Target, a type II toxin-antitoxin system HicA family toxin from Acidobacteriota: MSQWPATKARLVKKALFSIGWKKLRQEGTSHMILQHPKHGLYVWAFHDSVEIGPRMMKRIADKTGLTPEDL

Starting nanobody, numbered sequentially along the chain: DVQLVESGGGLVQPGGSLRLSCAASESSIRGDNMAWYRQGPGEQRELVAVIAEDGFPFYADSVKGRFTISRDNAKNMVYLLMSNLRPEDTAVYYCNRLTNGPWGQGTQVTVSS

Predicted complex (target, then binder):
């Protein structure tokens, strides 16, 4: 069973900020580089209104340290 | 552990060009965002360019329009084509994943008139 529900990108981004990620750089309206002192850098390319499916949530979590409890 | 080996640096005149290469070993770079960083004399390491897993490039403002980052996932390679080089581009250039992983030896680029 997937532990990752489909989630609006806005909420995922908020959760990433809550665990220590911050915006390093914005490119246009669609791409941004996030920075975390432990995990390094991550490319965020989702518009806020996009719904991110469970499979992509898993990939994000694997690279960012996000857990289901952080949502 | 993935090892990343930088090469292609050298001494070049202002206005010249160089192509840096980053060879990854042990594991594929597919699915990873890759980057070039640089560290000039007495400076902190700074981000130069990023190539996202989907191929989208980012550039520091100081190099935008002059540098081109690219990747070849089949060859497990990342490249940085540097054009119109200036003395302020002098640095050791490092390739890395967008994680706080280990750093390689880097490759020296010196731009001198």
């Amino acid at each position: 069973m997937s532990q990752w529900p489909a989630t609006k990108a806005r909420l995922v981004k908020k959760a990433l900020f809550s665990i220590g990620w911050k915006k390093l750089r914005q490119e246009g309206t669609s791409h941004m580089i996030l920075q975390h002192p432990k995990h390094g850098l991550y490319v965020w390319a989702f518009h806020d209104s996009v719904e991110i499916g469970p499979r992509m949530m898993k990939r994000i979590a694997d690279k960012t340290g996000l857990t289901p409890e952080d949502l | 552990d993935v090892q990343l080996v930088e090469s292609g640096g050298g001494l070049v005149q202002p206005g010249g060009s160089l192509r840096l290469s980053c060879a990854a070993s042990e594991s594929s770079i597919r699915g990873d965002n890759m980057a070039w960083y640089r560290q000039g004399p007495g400076e902190q390491r700074e981000l130069v360019a990023v190539i996202a897993e989907d191929g989208f490039p980012f550039y520091a403002d100081s190099v935008k329009g002059r540098f081109t980052i690219s990747r070849d996932n089949a060859k497990n390679m990342v490249y940085l084509l540097m054009s119109n080089l200036r003395p302020e581009d002098t640095a050791v250039y490092y390739c890395n994943r967008l994680t706080n992983g280990p750093w390689g030896q880097g490759t020296q680029v010196t731009v001198s008139s």

Every structure and every effect on binding described here was computed, not measured.

## Mutant 1: T99P

T99P, in the nanobody's CDR3, was predicted to strengthen binding. Threonine had only grazed the target's H39, G40 and L41. Proline packed against target G40 and K63 and formed a backbone-to-backbone hydrogen bond with L41, while the binder's N100 gained a hydrogen bond to the backbone of target H39. Proline's ring restricts the main chain, which may have held CDR3 in a shape suited to this surface. This mutant became the current lead.

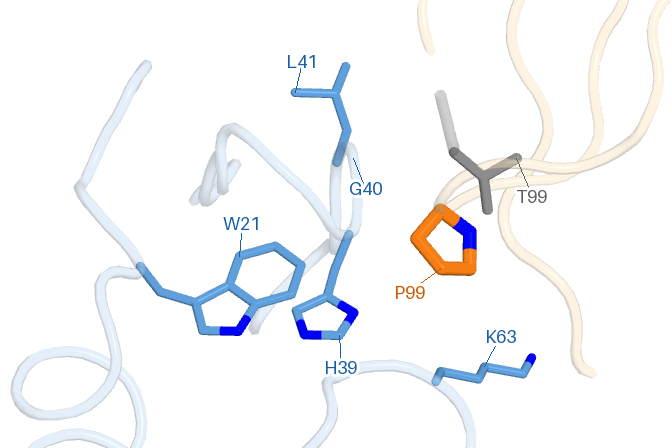
T99P near target H39, G40, L41 and K63, with the old side chain in gray, the new one in orange and target residues in blue. Dashes in these pictures mark polar contacts in a single prediction; some don't hold up in repeat predictions, and the text doesn't count them.

## Mutant 2: P99Y

Putting tyrosine at the same position, P99Y, was predicted to weaken binding relative to the current lead. Tyrosine still packed on target K63 but left G40. The backbone bond to target L41 shifted to the binder's L98, and N100 lost its bond to target H39. A large aromatic ring apparently could not replace proline's hold on the backbone.

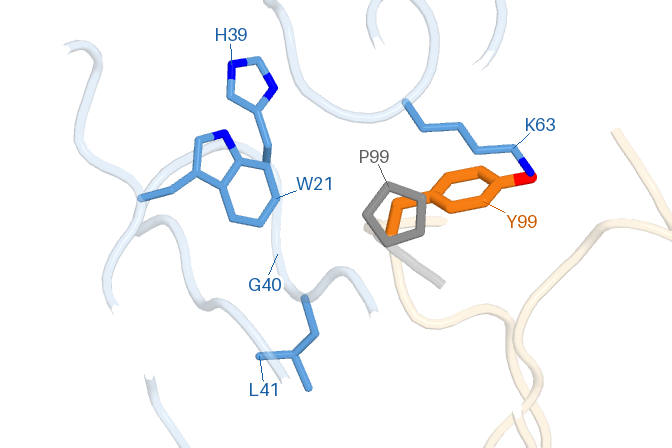
P99Y with target H39, G40, L41 and K63.

## Mutant 3: P99Q

P99Q was predicted to diminish binding. The flexible glutamine only brushed target H39 and K63. Again the binder's L98 took over the bond to target L41, and N100 lost its bond to H39. Farther away, binder G31 gained a backbone hydrogen bond to target K63, while binder F58 left target M32. Proline stayed.

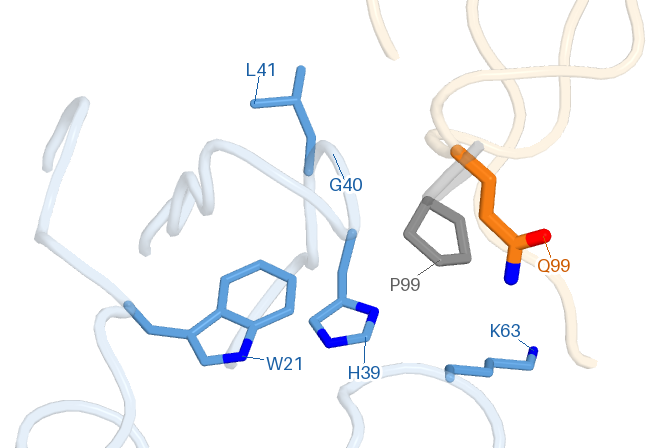
P99Q beside target H39, G40, L41 and K63.

## Mutant 4: G31W

In CDR1, G31W left predicted binding about the same. Glycine had no steady target contact in the current lead, whereas tryptophan packed on target M56 and R59. The contacts do not explain why this added packing brought no clear gain, and the mutation was not kept.

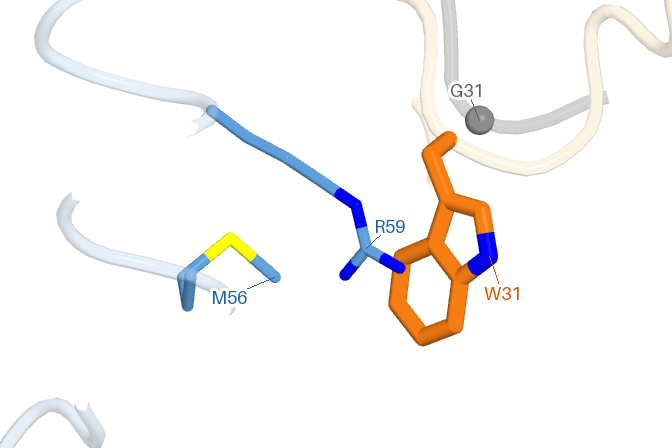
G31W with target M56 and R59.

## Mutant 5: N100G

Removing a CDR3 side chain with N100G made little difference to predicted binding. Asparagine had packed on target H39 and hydrogen-bonded to its backbone, while glycine hardly reached it. Those contacts therefore seemed dispensable, which suggests that the benefit of T99P did not rest on the new N100 bond. The current lead was unchanged.

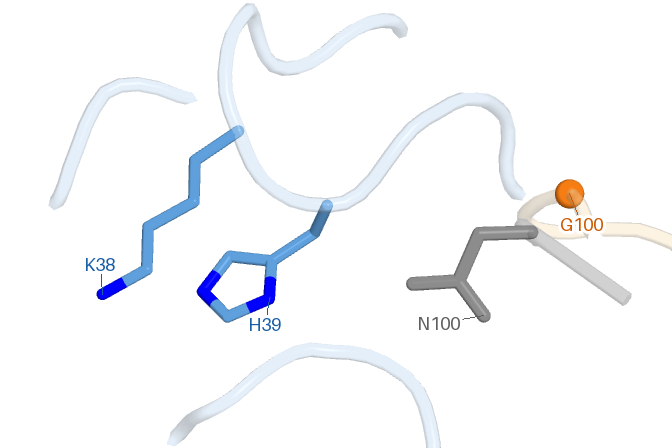
N100G next to target K38 and H39.

## Mutant 6: A52L

The CDR2 mutation A52L was predicted to weaken binding. Leucine packed on target V43, which alanine had only skimmed, but three other binder contacts disappeared: N33 with target V43, V50 with target I33, and the hydrogen bond from D54 to target H31. The larger side chain probably pushed its neighbors away from the target, so alanine was retained.

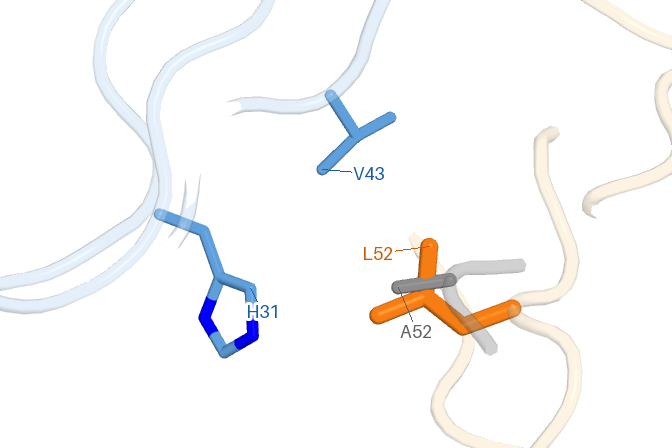
A52L with target H31 and V43.

## Mutant 7: F58Y

F58Y added a single hydroxyl group in CDR2 and was predicted to diminish binding sharply. Phenylalanine had lain across the target's strands, touching R25, E27, H31, M32, I33 and V43. Tyrosine kept only E27 and I33. There may have been no room for a hydroxyl at the ring's tip without displacing the ring, and the mutant was discarded.

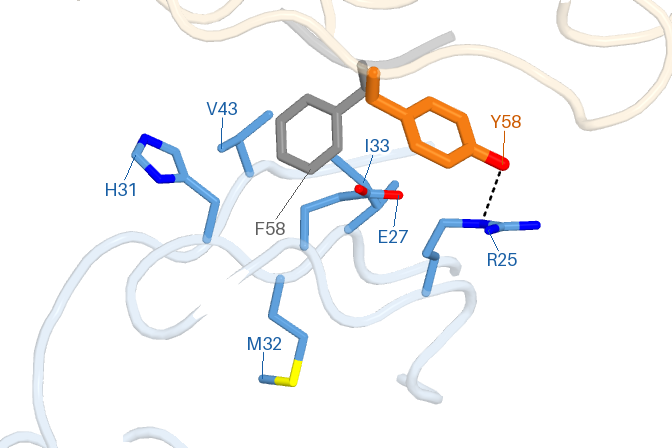
F58Y among target R25, E27, H31, M32, I33 and V43.

## Mutant 8: N100F

Binding was predicted to weaken with N100F. Phenylalanine packed along the target loop at K38, H39 and G40, but it could not make asparagine's hydrogen bond, and binder P99 lost its backbone bond to target L41. Since glycine had been tolerated here, the disturbance of P99 was the likelier cost. Asparagine stayed.

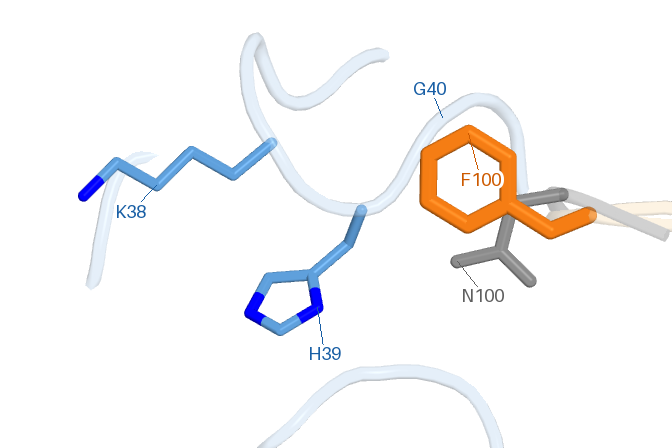
N100F along target K38, H39 and G40.

## Mutant 9: D54Q

D54Q, in CDR2, was predicted to diminish binding. Aspartate had hydrogen-bonded to target H31, whereas the longer, neutral glutamine found no steady partner. A salt bridge gained between binder K64 and target E27 did not make up the difference. The short carboxylate seemed better placed to meet the histidine and was retained.

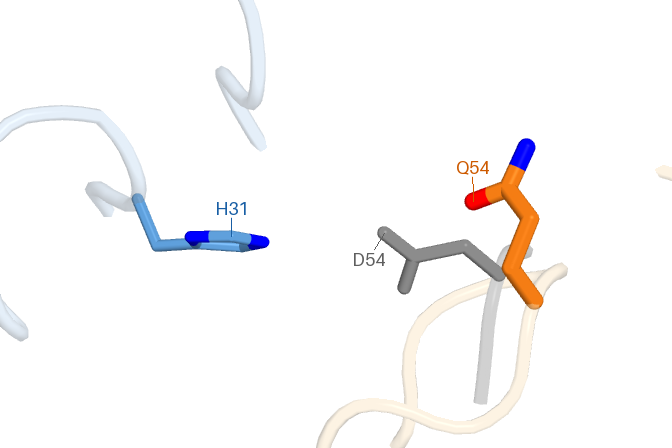
D54Q near target H31.

## Mutant 10: P99A

Trimming the CDR3 proline to alanine, P99A, was predicted to weaken binding. Alanine made no steady target contact, giving up the packing on G40 and K63 and the backbone bond with L41. The binder's N100 also lost its bond to target H39. Small size alone was evidently not what made proline fit, and it remained in place.

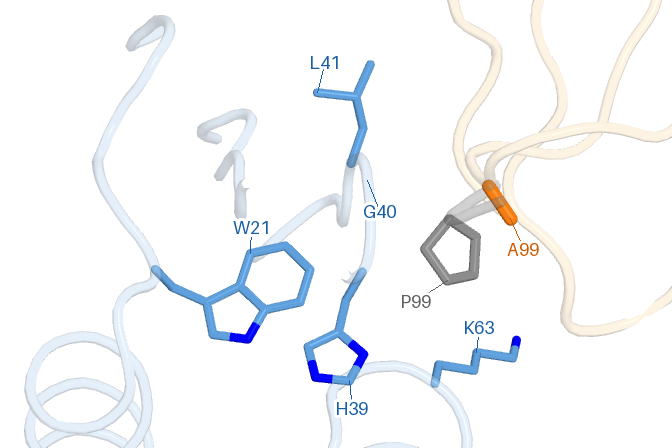
P99A with target H39, G40, L41 and K63.

## Mutant 11: P99V

P99V, too, was predicted to diminish binding. Valine is nonpolar and close to proline in size, yet it only grazed target H39, and the bond from binder N100 to that residue was lost again. Aromatic, polar, small and branched replacements had all fallen short, pointing to proline's backbone constraint as the useful property. The current lead stood.

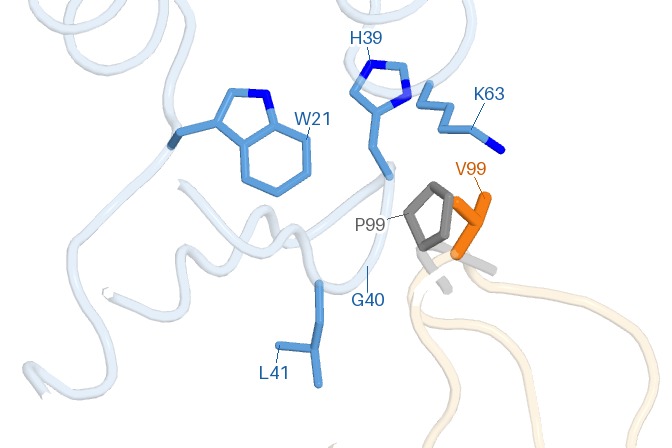
P99V near target H39, G40, L41 and K63.

## Mutant 12: F58S

F58S, in CDR2, was predicted to boost binding. Serine gave up the ring's contacts with target H31, M32 and V43, but still packed on E27 and I33 and now hydrogen-bonded to both R25 and E27. Binder D61 lost its salt bridge with target R25. A short hydroxyl side chain apparently suited this charged pair better than broad nonpolar packing did. The T99P/F58S design became the current lead.

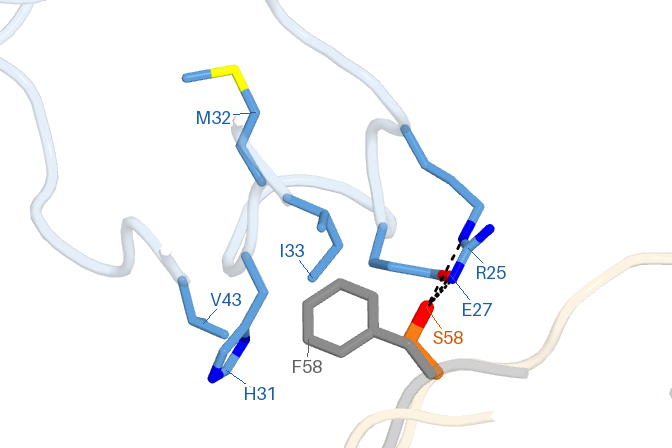
F58S with target R25, E27, H31, M32, I33 and V43.

## Mutant 13: L98F

The CDR3 mutation L98F was predicted to weaken binding greatly. Leucine had packed against target L41, a close match of two aliphatic side chains. With phenylalanine, the complex could not be modelled reliably, so no new contacts could be read. The wider, rigid ring may simply not have fitted, and leucine was kept.

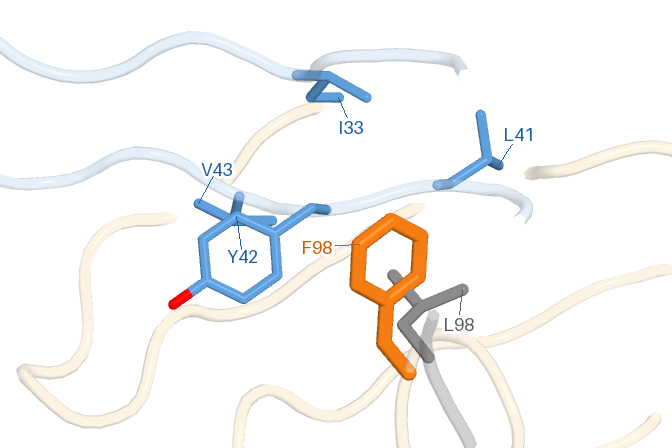
L98F with target I33, L41, Y42 and V43.

## Mutant 14: N33D

Introducing a negative charge in CDR1 with N33D was predicted to strengthen binding. Aspartate packed on target V43 just as asparagine had, so the contacts do not explain the gain. One possibility is a longer-range attraction to this lysine- and arginine-rich target, obtained with almost no change of shape. The current lead was now T99P/F58S/N33D.

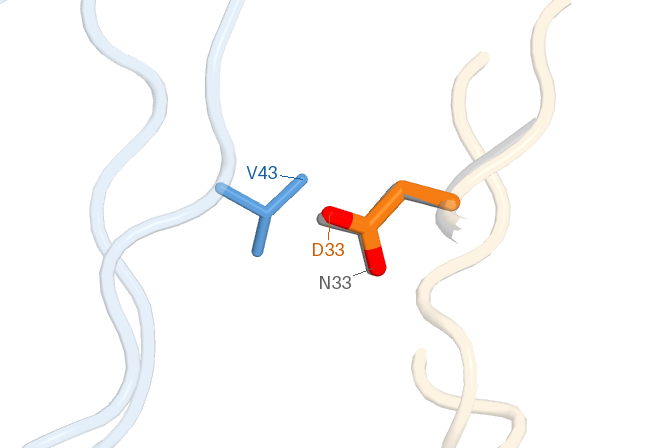
N33D beside target V43.

## Mutant 15: A52D

A52D placed an aspartate in CDR2 and was predicted to diminish binding severely. Alanine had lightly touched target H31 and V43, and the mutant gave no trustworthy binding arrangement. Together with A52L, this suggested a space too tight for larger side chains, where burying a charge may carry a further cost. Alanine stayed.

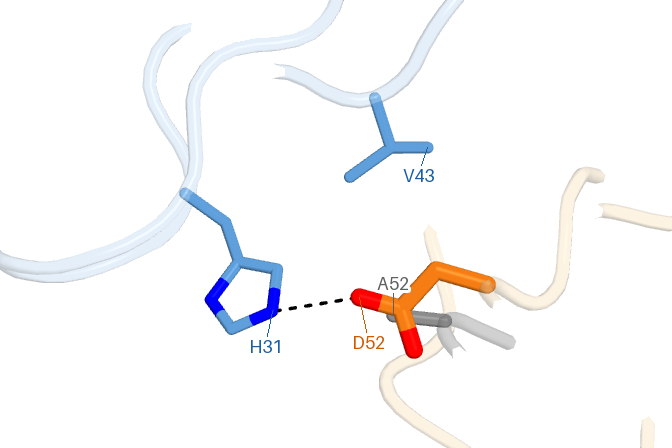
A52D with target H31 and V43.

## Mutant 16: S58A

Deleting the CDR2 serine's hydroxyl through S58A was predicted to weaken binding. Alanine still packed on target E27 but lost the hydrogen bonds to R25 and E27 and the contact with I33. Binder E53 gained a salt bridge with target R59 and binder P99 gained packing on target G40, without offsetting the loss. This supported a role for the hydroxyl itself, and serine was retained.

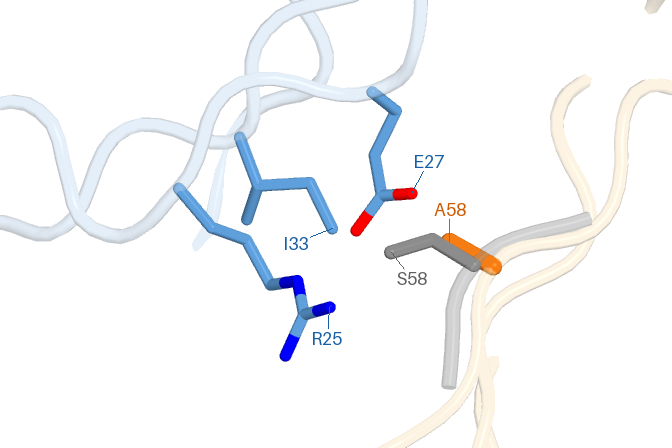
S58A near target R25, E27 and I33.

## Mutant 17: D33L

A large drop in binding was predicted for D33L, in CDR1. The nanobody settled on the target in a different orientation, with leucine against target E27 and H31 rather than V43. Although leucine might seem a natural partner for valine, the original arrangement appeared to prefer a compact polar residue here. The mutation was dropped.

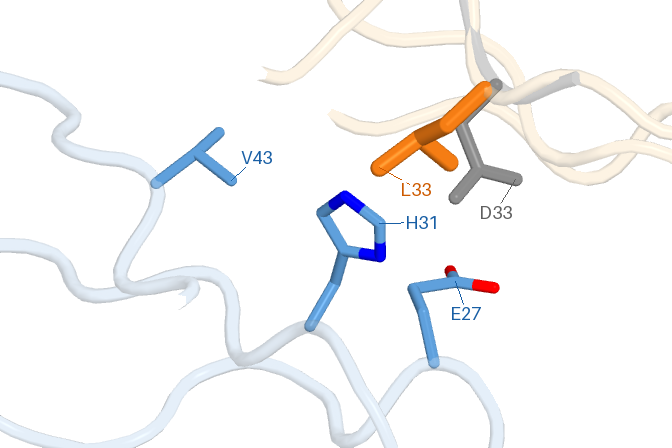
D33L with target E27, H31 and V43, with the old binder superimposed on the new pose.

## Mutant 18: N100K

N100K, in CDR3, was predicted to leave binding essentially unchanged. Lysine still packed on target H39 and hydrogen-bonded to the backbone of K38 instead of H39. Its flexible chain seemed able to adapt to this loop, but it offered no clear advantage, so asparagine remained.

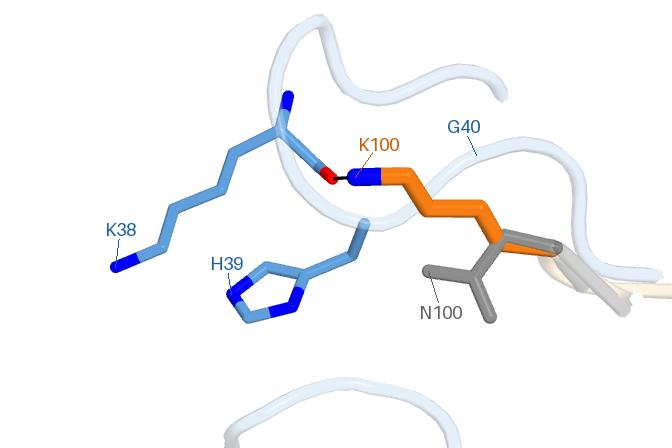
N100K beside target K38, H39 and G40.

## Mutant 19: S58N

S58N, in CDR2, was predicted to weaken binding substantially. Asparagine kept the hydrogen bond to target R25 and the packing on E27 and I33, but lost the hydrogen bond to E27, which gained a salt bridge with binder K64. The longer amide probably could not bridge both charges as serine had, though this modest change in contacts hardly explains so large a drop. Serine stayed.

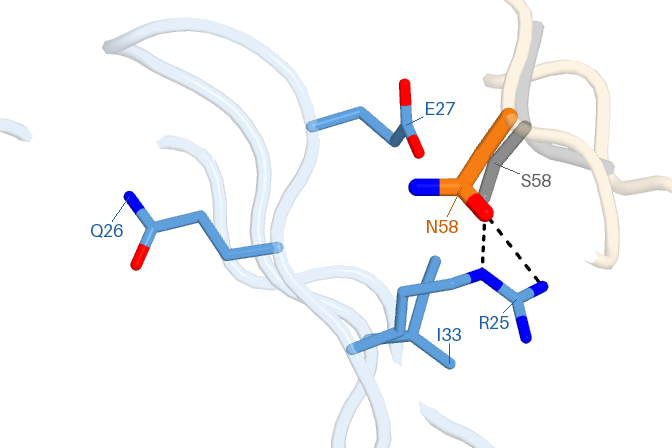
S58N with target R25, Q26, E27 and I33.

## The resulting design

The best design overall was T99P/F58S/N33D. It was predicted to bind far more strongly than the starting nanobody, and its modelled interface was of moderate confidence.

Final sequence: DVQLVESGGGLVQPGGSLRLSCAASESSIRGDDMAWYRQGPGEQRELVAVIAEDGFPSYADSVKGRFTISRDNAKNMVYLLMSNLRPEDTAVYYCNRLPNGPWGQGTQVTVSS

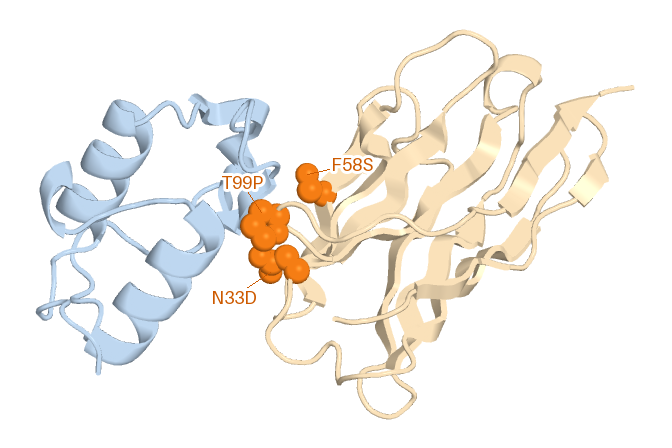
The whole final complex, with the target in pale blue, the binder in pale orange and the side chains that differ from the start as orange spheres.

## What this target wants from a binder

At target L41 and its adjoining loop, the predictions favored leucine at binder position 98 for nonpolar packing and proline at 99 for a backbone bond to L41 and packing on K63. Position 100 accepted asparagine, glycine or lysine about equally.

Along the target's strands, they favored serine at binder position 58 to bridge R25 and E27, aspartate at 54 to meet H31, and aspartate at 33 and a small alanine at 52 near V43. The final model also had binder L47 on target L41, binder F56 on target E27 and H31, and a salt bridge from binder D32 to target K63, though none of those binder positions was mutated.

The predictions argued against phenylalanine at binder position 98 or 100, replacing the proline at 99, larger residues at 52, leucine at 33, glutamine at 54, and tyrosine, asparagine or alanine at 58. Added bulk did not help even where it made new contacts, as at position 31. Overall, they favored compact side chains with well-placed polar groups and a constrained CDR3 backbone.